Substitutions in an antibody Fv against a Nocardia SRPBCC family protein

This site on a Nocardia SRPBCC family protein poses a mixed chemical problem: methionines, phenylalanines and a leucine lie across loops and a helix, close to charged side chains. A binder has to cover nonpolar surface while leaving those charges with water or a partner. Nothing here has been measured, and all structures and effects on binding are a model's predictions.

Target sequence: MVEPIRRTLTISAPPAQVLSVVTDFENYPKWQKEVESAEVLDRDEQGRPLRAKMTAVAMGMKTSYEIAVTYSDGGVEWHLVEADSMTQNDTKYAARENGAGGTDLDCEMLLGLKFNLPEFMMKQIIAKGVNDNLKAIKKVAEAG

Starting Fv: VH: EVQLVESGGGLVQPGGSLRLSCAASGLTFSNLYIRWVRQAPGKGLEWVSLIYGDDITNYADSVKGRFIISRHNSKNILYLQMNSLRAEDTAVYFCARSFDPNYKEVWGQGTAVTVSA VL: DIQLTQSPSFLSASVGDRVTITCRASQGSSSLFAWYQQKPGRAPKLLIYADEDLASGVPSRFSGSGSGTVFTLTISSLQPEDFATYYCQQQGFFTITFGQGTKLEIK

Predicted structure:
Amino acid sequence: MVEPIRRTLTISAPPAQVLSVVTDFENYPKWQKEVESAEVLDRDEQGRPLRAKMTAVAMGMKTSYEIAVTYSDGGVEWHLVEADSMTQNDTKYAARENGAGGTDLDCEMLLGLKFNLPEFMMKQIIAKGVNDNLKAIKKVAEAG
Amino acid sequence: EVQLVESGGGLVQPGGSLRLSCAASGLTFSNLYIRWVRQAPGKGLEWVSLIYGDDITNYADSVKGRFIISRHNSKNILYLQMNSLRAEDTAVYFCARSFDPNYKEVWGQGTAVTVSA
Amino acid sequence: DIQLTQSPSFLSASVGDRVTITCRASQGSSSLFAWYQQKPGRAPKLLIYADEDLASGVPSRFSGSGSGTVFTLTISSLQPEDFATYYCQQQGFFTITFGQGTKLEIK
């Protein structure tokens, strides 16, 4: 129904640092303006989030959703568990070391919303949200 | 293949009325976000009105209460009824389908309206 | 009521130049930004949507950026066909606003 969004972003930080920023959900409200609140509901034995509940505001509309997170070598992905207005969130990140000590971060996102809005607006809201999120990840990862 | 053609422009006196038409070919207006945009001679673009679906409409403040956007589903035609016209309404009027990432944005070529004594 | 102010209103540049046009919104960005190109006697053409995404068929020398209340259109290497008037547009849920335009002319 929706088409996945694919992006590759070059980040001047090591892959492990980039992935730790991507999954630091509790701190998203500090640097991602569209995230109003975030709560980690479960963690693995290493302390990495396994479940998180997020509240985001996009174009004045609030949405709450819960995701389940799965880790792999050099990557992370998550899927939607429960939501009020989100119909799909299948997100995958893969962090590849580049030849300059940084990261090429590949992301693939299949996102869906059920607001009472024209489909073209929802597609553009999703695209804007993805782009803003990736810029914020890059900025935080490079600062640290 | 998708075309929008405006018609109904012309010369009219202040206080008069005109009805513009926007005829579509190669698309269905159902669930589309369609708008009117005007451009006065030598001036910039100005949004006038929009319609989404059958009933959701809105207008720029400069035309609110004077202009009415509507749709005739059986003819695949969009209308802009312009009442109580003023000299500042003089412009070329375009209809346009709102952009969708999977579809090219479509504009008509415009119809000219001149409001003068 | 959102107002969009473009700067500069008029720009003279040479083929090959890098040019930047700025659009400032009177209120915060709870909305979507687009950039349009218009040549005399023609309908506007969409260049950038959703703040920074390139529309289909638009050359990669065009780019959009920005956040909050300030957005920019950049042409990395100006071509002869790029001399036109450029408009920013803000799309709210059921409102649309255009900037006043920037006329880009050949030096």

Numbering runs sequentially along each chain and follows no antibody scheme. Binder residues are marked heavy-chain or light-chain, and unmarked numbered residues belong to the target. Each round modifies the reference, the best design so far, and is compared with it.

Round 1 makes heavy-chain Phe99→Tyr, at a ring that only grazes Phe120 and Gln124. The substitution is predicted to be neutral, and the reference stays. The tyrosine holds no steady contact, so its hydroxyl probably has little to offer.

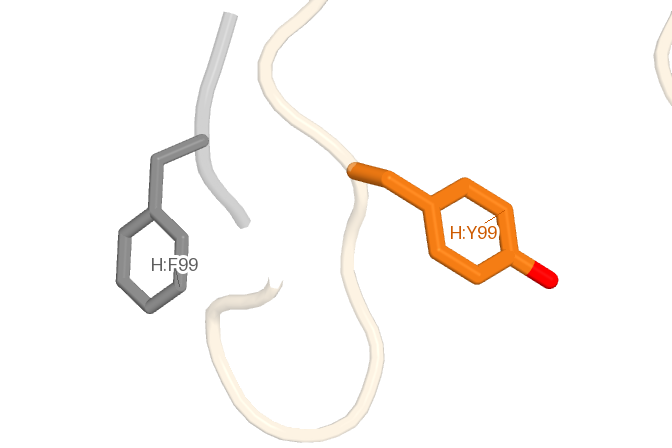
Heavy-chain Phe99→Tyr, with the old side chain gray and the new one orange; target residues, blue in close-ups, are too distant to appear here. Each close-up shows one of several predicted models, with close polar atoms joined by dashes; the description keeps to bonds found in a majority of the models.

Round 2 tries light-chain Tyr49→Leu, at a framework position resting against Gln124. Computed binding is about the same, and the change is not kept. Leucine also reaches Gln124, suggesting that this contact does not require a ring.

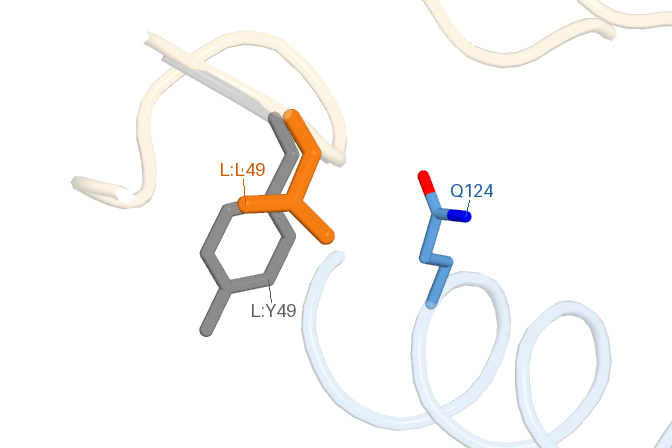
Light-chain Tyr49→Leu beside target Gln124.

Round 3 introduces light-chain Phe93→Leu in CDR-L3, where the ring lies against Met59, Met61 and Leu117. This is expected to help, and the variant becomes the reference. Leucine keeps all three partners, so contacts alone do not explain the gain; a smaller aliphatic group may fit the nonpolar patch more comfortably.

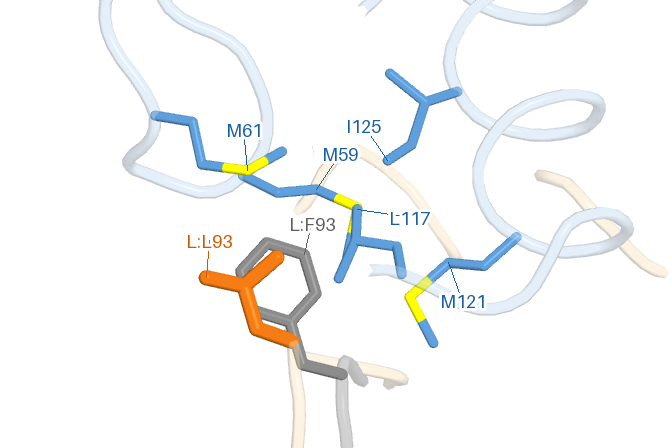
Light-chain Phe93→Leu among target Met59, Met61, Leu117, Met121 and Ile125.

Round 4 combines heavy-chain Tyr52→Leu with light-chain Ser30→Gly/Ser31→Gly. The tyrosine covers Asn116, Leu117 and Pro118 and hydrogen-bonds to the Leu117 backbone. The first serine has no steady contact, and the second brushes Met59 and Lys128. Computed binding goes up sharply, and all three substitutions are carried forward.

Leucine retains Leu117 and Pro118. Light-chain Ser29 and light-chain Gly30 gain backbone-to-backbone hydrogen bonds with Met59, while the light-chain Gly31 backbone bonds to Lys128. Glycine's flexibility plausibly lets CDR-L1 settle against the target, though no substitution is tested alone.

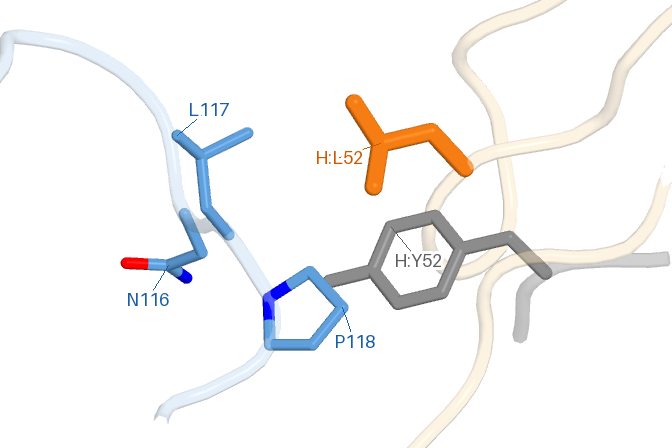
Heavy-chain Tyr52→Leu beside target Asn116, Leu117 and Pro118.

Round 5 joins heavy-chain Ser98→Asp/Pro101→Glu to light-chain Gly30→Asn. The serine has no steady partner, the proline skims Phe120, and the glycine bonds to the Met59 backbone. The set is predicted to be harmful and is dropped. Aspartate finds no partner, glutamate leans on Phe120, and asparagine contacts Glu34, Val57, Ala58 and Met59. However, CDR-L1 loses backbone bonds to Met59 and Gly60, which may outweigh those additions.

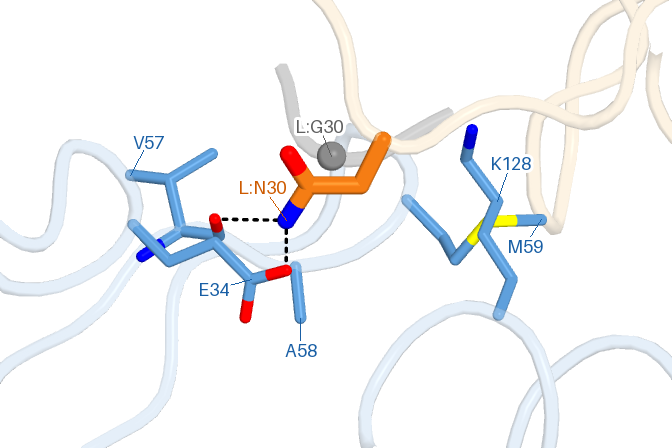
Light-chain Gly30→Asn with target Glu34, Val57, Ala58, Met59 and Lys128.

Round 6 makes heavy-chain Leu32→Met/Phe99→Asn/Tyr103→Lys and light-chain Phe94→His. In that order, the old residues touch Pro118 faintly, Met121 and Gln124, Phe120, and Phe115. Computed binding goes down, so the reference stands. Methionine and lysine make no steady contact, asparagine grazes Phe120, and histidine bonds to the Asn116 backbone. Trading aromatic packing for polar groups is a likely cost.

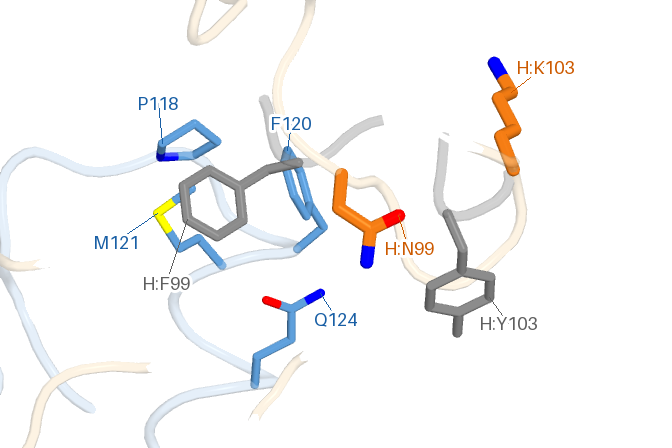
Heavy-chain Phe99→Asn/Tyr103→Lys with target Pro118, Phe120, Met121 and Gln124.

Round 7 tests light-chain Leu32→Phe, where leucine sits against Met59, Gln124 and Lys128. The substitution is expected to hurt, and leucine stays. The ring keeps those partners and adds Ile125, but heavy-chain contacts with Pro118, Phe120 and Gln124 are lost. Extra bulk here may disturb how the other chain sits.

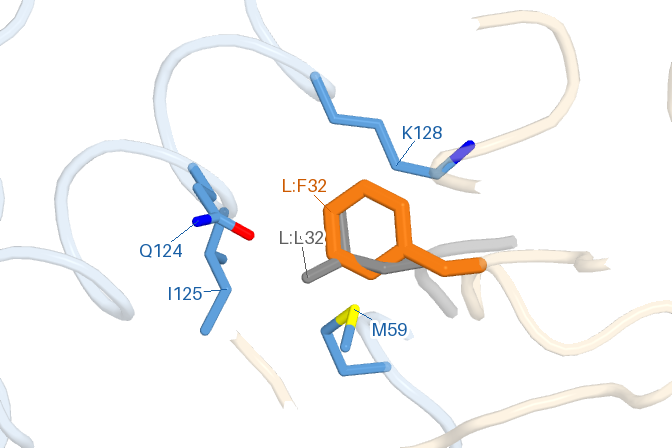
Light-chain Leu32→Phe among target Met59, Gln124, Ile125 and Lys128.

Round 8 pairs heavy-chain Ile56→Pro with light-chain Gly31→Phe/Asp51→Arg/Leu93→Asp. Isoleucine touches Phe115, while glycine and aspartate hold Lys128 by a backbone hydrogen bond and a salt bridge, respectively. Leucine contacts Met59, Met61, Phe115 and Leu117. The combination is predicted to be strongly deleterious and is discarded. The model cannot place this binder reliably, so explanations are tentative: arginine may repel Lys128, and aspartate would put charge in a nonpolar patch.

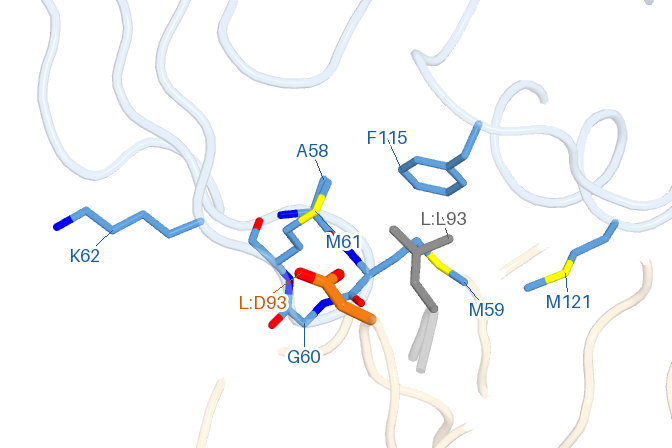
Light-chain Leu93→Asp, overlaid on the reference pose, with target residues including Met59, Met61, Phe115 and Met121.

Round 9 applies heavy-chain Tyr33→Ile/Pro101→Ile and light-chain Tyr49→Asn/Gly92→Tyr. The tyrosines meet Met121 and Gln124, respectively; proline lightly touches Phe120, as glycine does Met59 and Met121. Computed binding falls steeply, leaving the reference unchanged. No dependable bound arrangement emerges, so contacts cannot identify the cause.

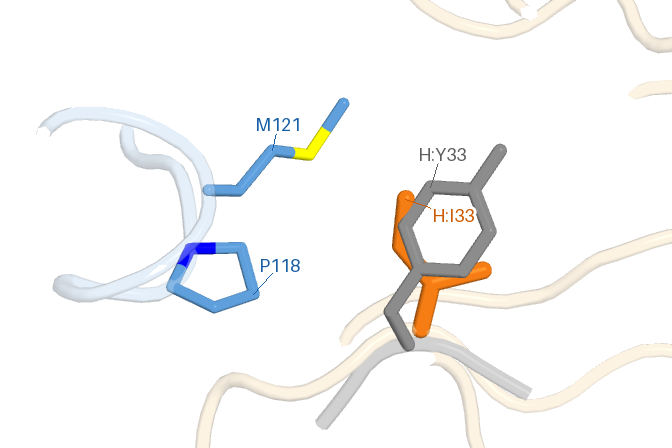
Heavy-chain Tyr33→Ile, overlaid on the reference pose, near target Pro118 and Met121.

Round 10 makes heavy-chain Leu32→Ile/Tyr33→Val/Phe99→Met and light-chain Gly92→Leu. The old leucine grazes Pro118, tyrosine rests on Met121, phenylalanine meets Met121 and Gln124, and glycine brushes Met59 and Met121. Together these are predicted to be beneficial, and all four enter the reference.

Isoleucine and valine touch the target only lightly, methionine lies against Phe120, and the new leucine covers Met59 and Gly60. Heavy-chain Leu52 and light-chain Gln91 pick up Met121, while heavy-chain Tyr103 leaves Phe120. The gain may come from this redistributed packing, but it cannot be assigned to one substitution.

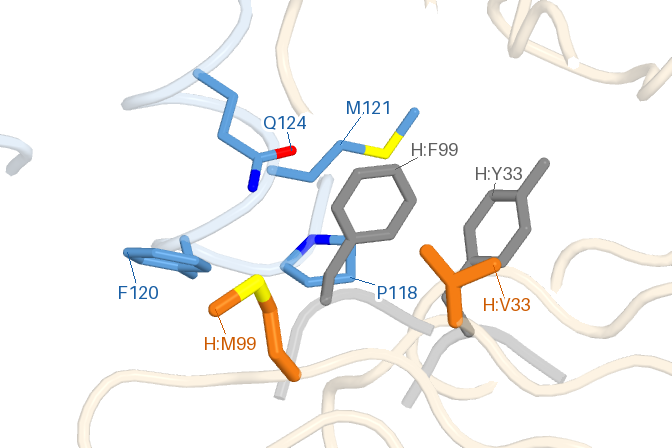
Heavy-chain Tyr33→Val/Phe99→Met with target Pro118, Phe120, Met121 and Gln124.

Round 11 combines heavy-chain Pro101→Lys with light-chain Ser29→Val/Leu92→Ile. Proline contacts Phe120, serine makes backbone bonds with Met59 and Gly60, and leucine lies against that same pair. The set is expected to hurt badly and is not kept. The binder shifts: lysine only skims Glu119, valine has no steady contact, and isoleucine keeps just Met59. Light-chain Gly30 also loses its Met59 bond, so disrupted backbone pairing is a plausible cause.

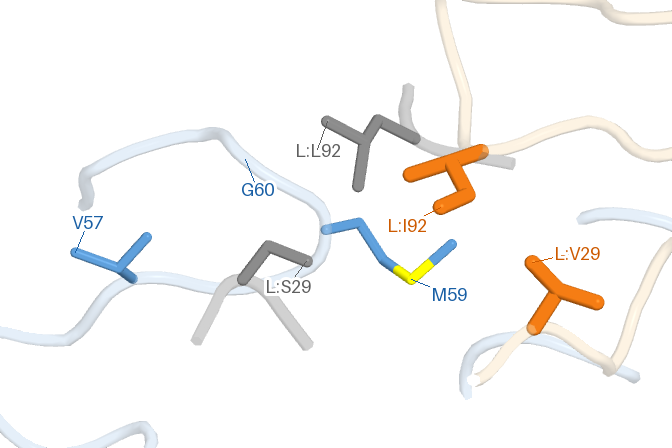
Light-chain Ser29→Val/Leu92→Ile beside target Val57, Met59 and Gly60.

Round 12 tries light-chain Leu93→Glu, where leucine contacts Met61, Phe115 and Leu117 and bonds to the Met59 backbone. Computed binding goes down sharply, and leucine is retained. Glutamate keeps the backbone bond and touches Gly60 and Met61, but gives up Phe115 and Leu117; light-chain Ser29 loses its backbone bonds too. This nonpolar patch probably cannot repay the cost of stripping water from a carboxylate.

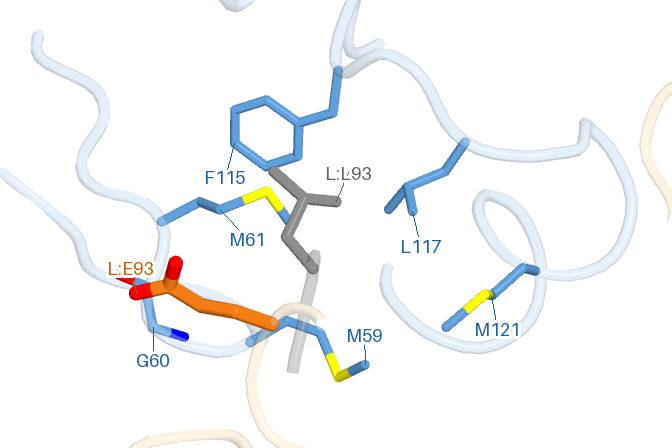
Light-chain Leu93→Glu among target Met59, Gly60, Met61, Phe115, Leu117 and Met121.

Round 13 introduces heavy-chain Asp100→Tyr and light-chain Gly30→Asp/Gly31→Ile. The old aspartate just reaches Phe120, and the glycine backbones bond to Met59 and Lys128, respectively. The variant is predicted to be very harmful and is set aside. Its placement on the target is uncertain, though side chains at the glycine positions could obstruct the close approach of CDR-L1.

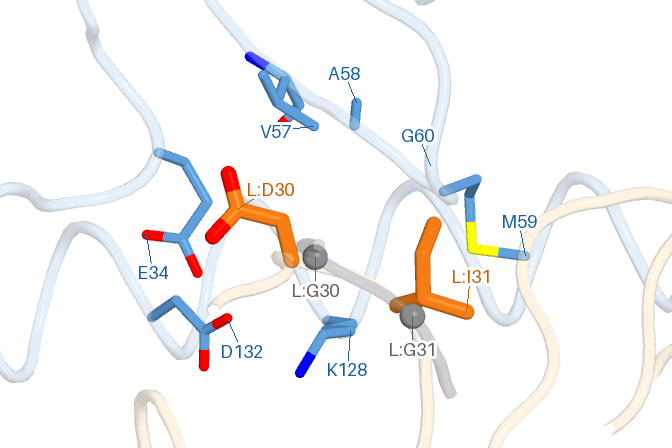
Light-chain Gly30→Asp/Gly31→Ile, overlaid on the reference pose, with target residues including Glu34, Met59, Lys128 and Asp132.

Round 14 makes heavy-chain Pro101→Trp and light-chain Gly30→Arg/Leu32→Asp. Proline rests on Phe120, glycine bonds to Met59, and leucine touches Met59, Gln124 and Lys128. Computed binding drops a long way, and the reference holds. In a shifted pose, tryptophan has no steady partner and arginine reaches Lys33, Glu36 and Val57. Aspartate still touches Met59 and forms salt bridges with Lys33 and Lys128, but sits near the like-charged Asp132. These polar contacts apparently fail to replace lost backbone bonds to Met59 and lost heavy-chain packing against Leu117 and Pro118.

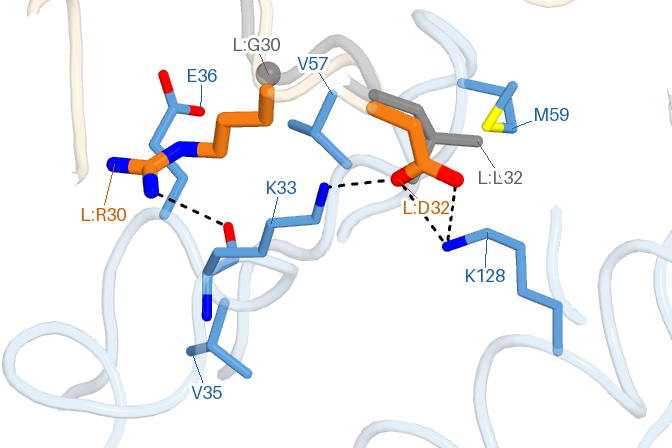
Light-chain Gly30→Arg/Leu32→Asp, with the reference overlaid on the new pose, near target Lys33, Glu36, Val57, Met59 and Lys128.

The best design is the one from round 10, with computed binding far above that of the start and a confidently predicted interface. It carries heavy-chain Leu32→Ile/Tyr33→Val/Tyr52→Leu/Phe99→Met and light-chain Ser30→Gly/Ser31→Gly/Gly92→Leu/Phe93→Leu.

Final Fv: VH: EVQLVESGGGLVQPGGSLRLSCAASGLTFSNIVIRWVRQAPGKGLEWVSLILGDDITNYADSVKGRFIISRHNSKNILYLQMNSLRAEDTAVYFCARSMDPNYKEVWGQGTAVTVSA VL: DIQLTQSPSFLSASVGDRVTITCRASQGSGGLFAWYQQKPGRAPKLLIYADEDLASGVPSRFSGSGSGTVFTLTISSLQPEDFATYYCQQQLLFTITFGQGTKLEIK

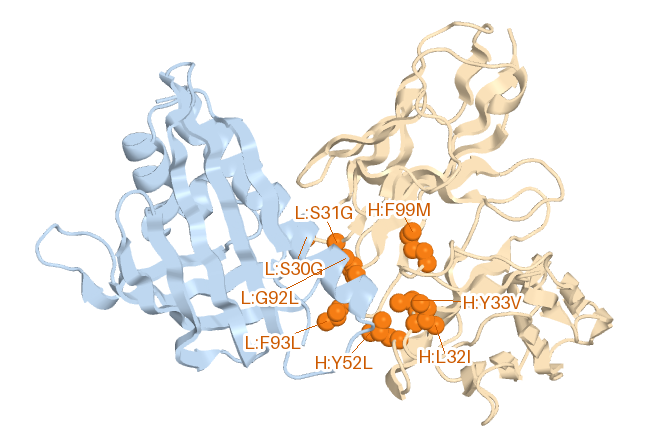
The final complex, with the target pale blue, the binder pale orange, and side chains that differ from the start as orange spheres.

The predictions favor a binder that pairs its backbone with the target's Met59–Gly60 loop and surrounds that loop with aliphatic side chains. Light-chain Ser29 and light-chain Gly30 supply backbone pairing, light-chain Gly31 bonds to Lys128, and leucines at light-chain positions 32, 92 and 93 provide the packing. Heavy-chain Leu52 covers Leu117, Pro118 and Met121, while heavy-chain Met99 and heavy-chain Pro101 meet Phe120. Acidic residues at light-chain positions 51 and 52 pair with Lys128 and Lys135, although their individual value is untested.

The clearest predicted preferences, from single substitutions, are for leucine over phenylalanine at light-chain positions 32 and 93, and against negative charge at the latter. Combined substitutions also argue, less directly, against replacing the CDR-L1 glycines or exchanging nonpolar contacts for polar ones. In these models, extra contacts are a poor trade when they cost the backbone pairing.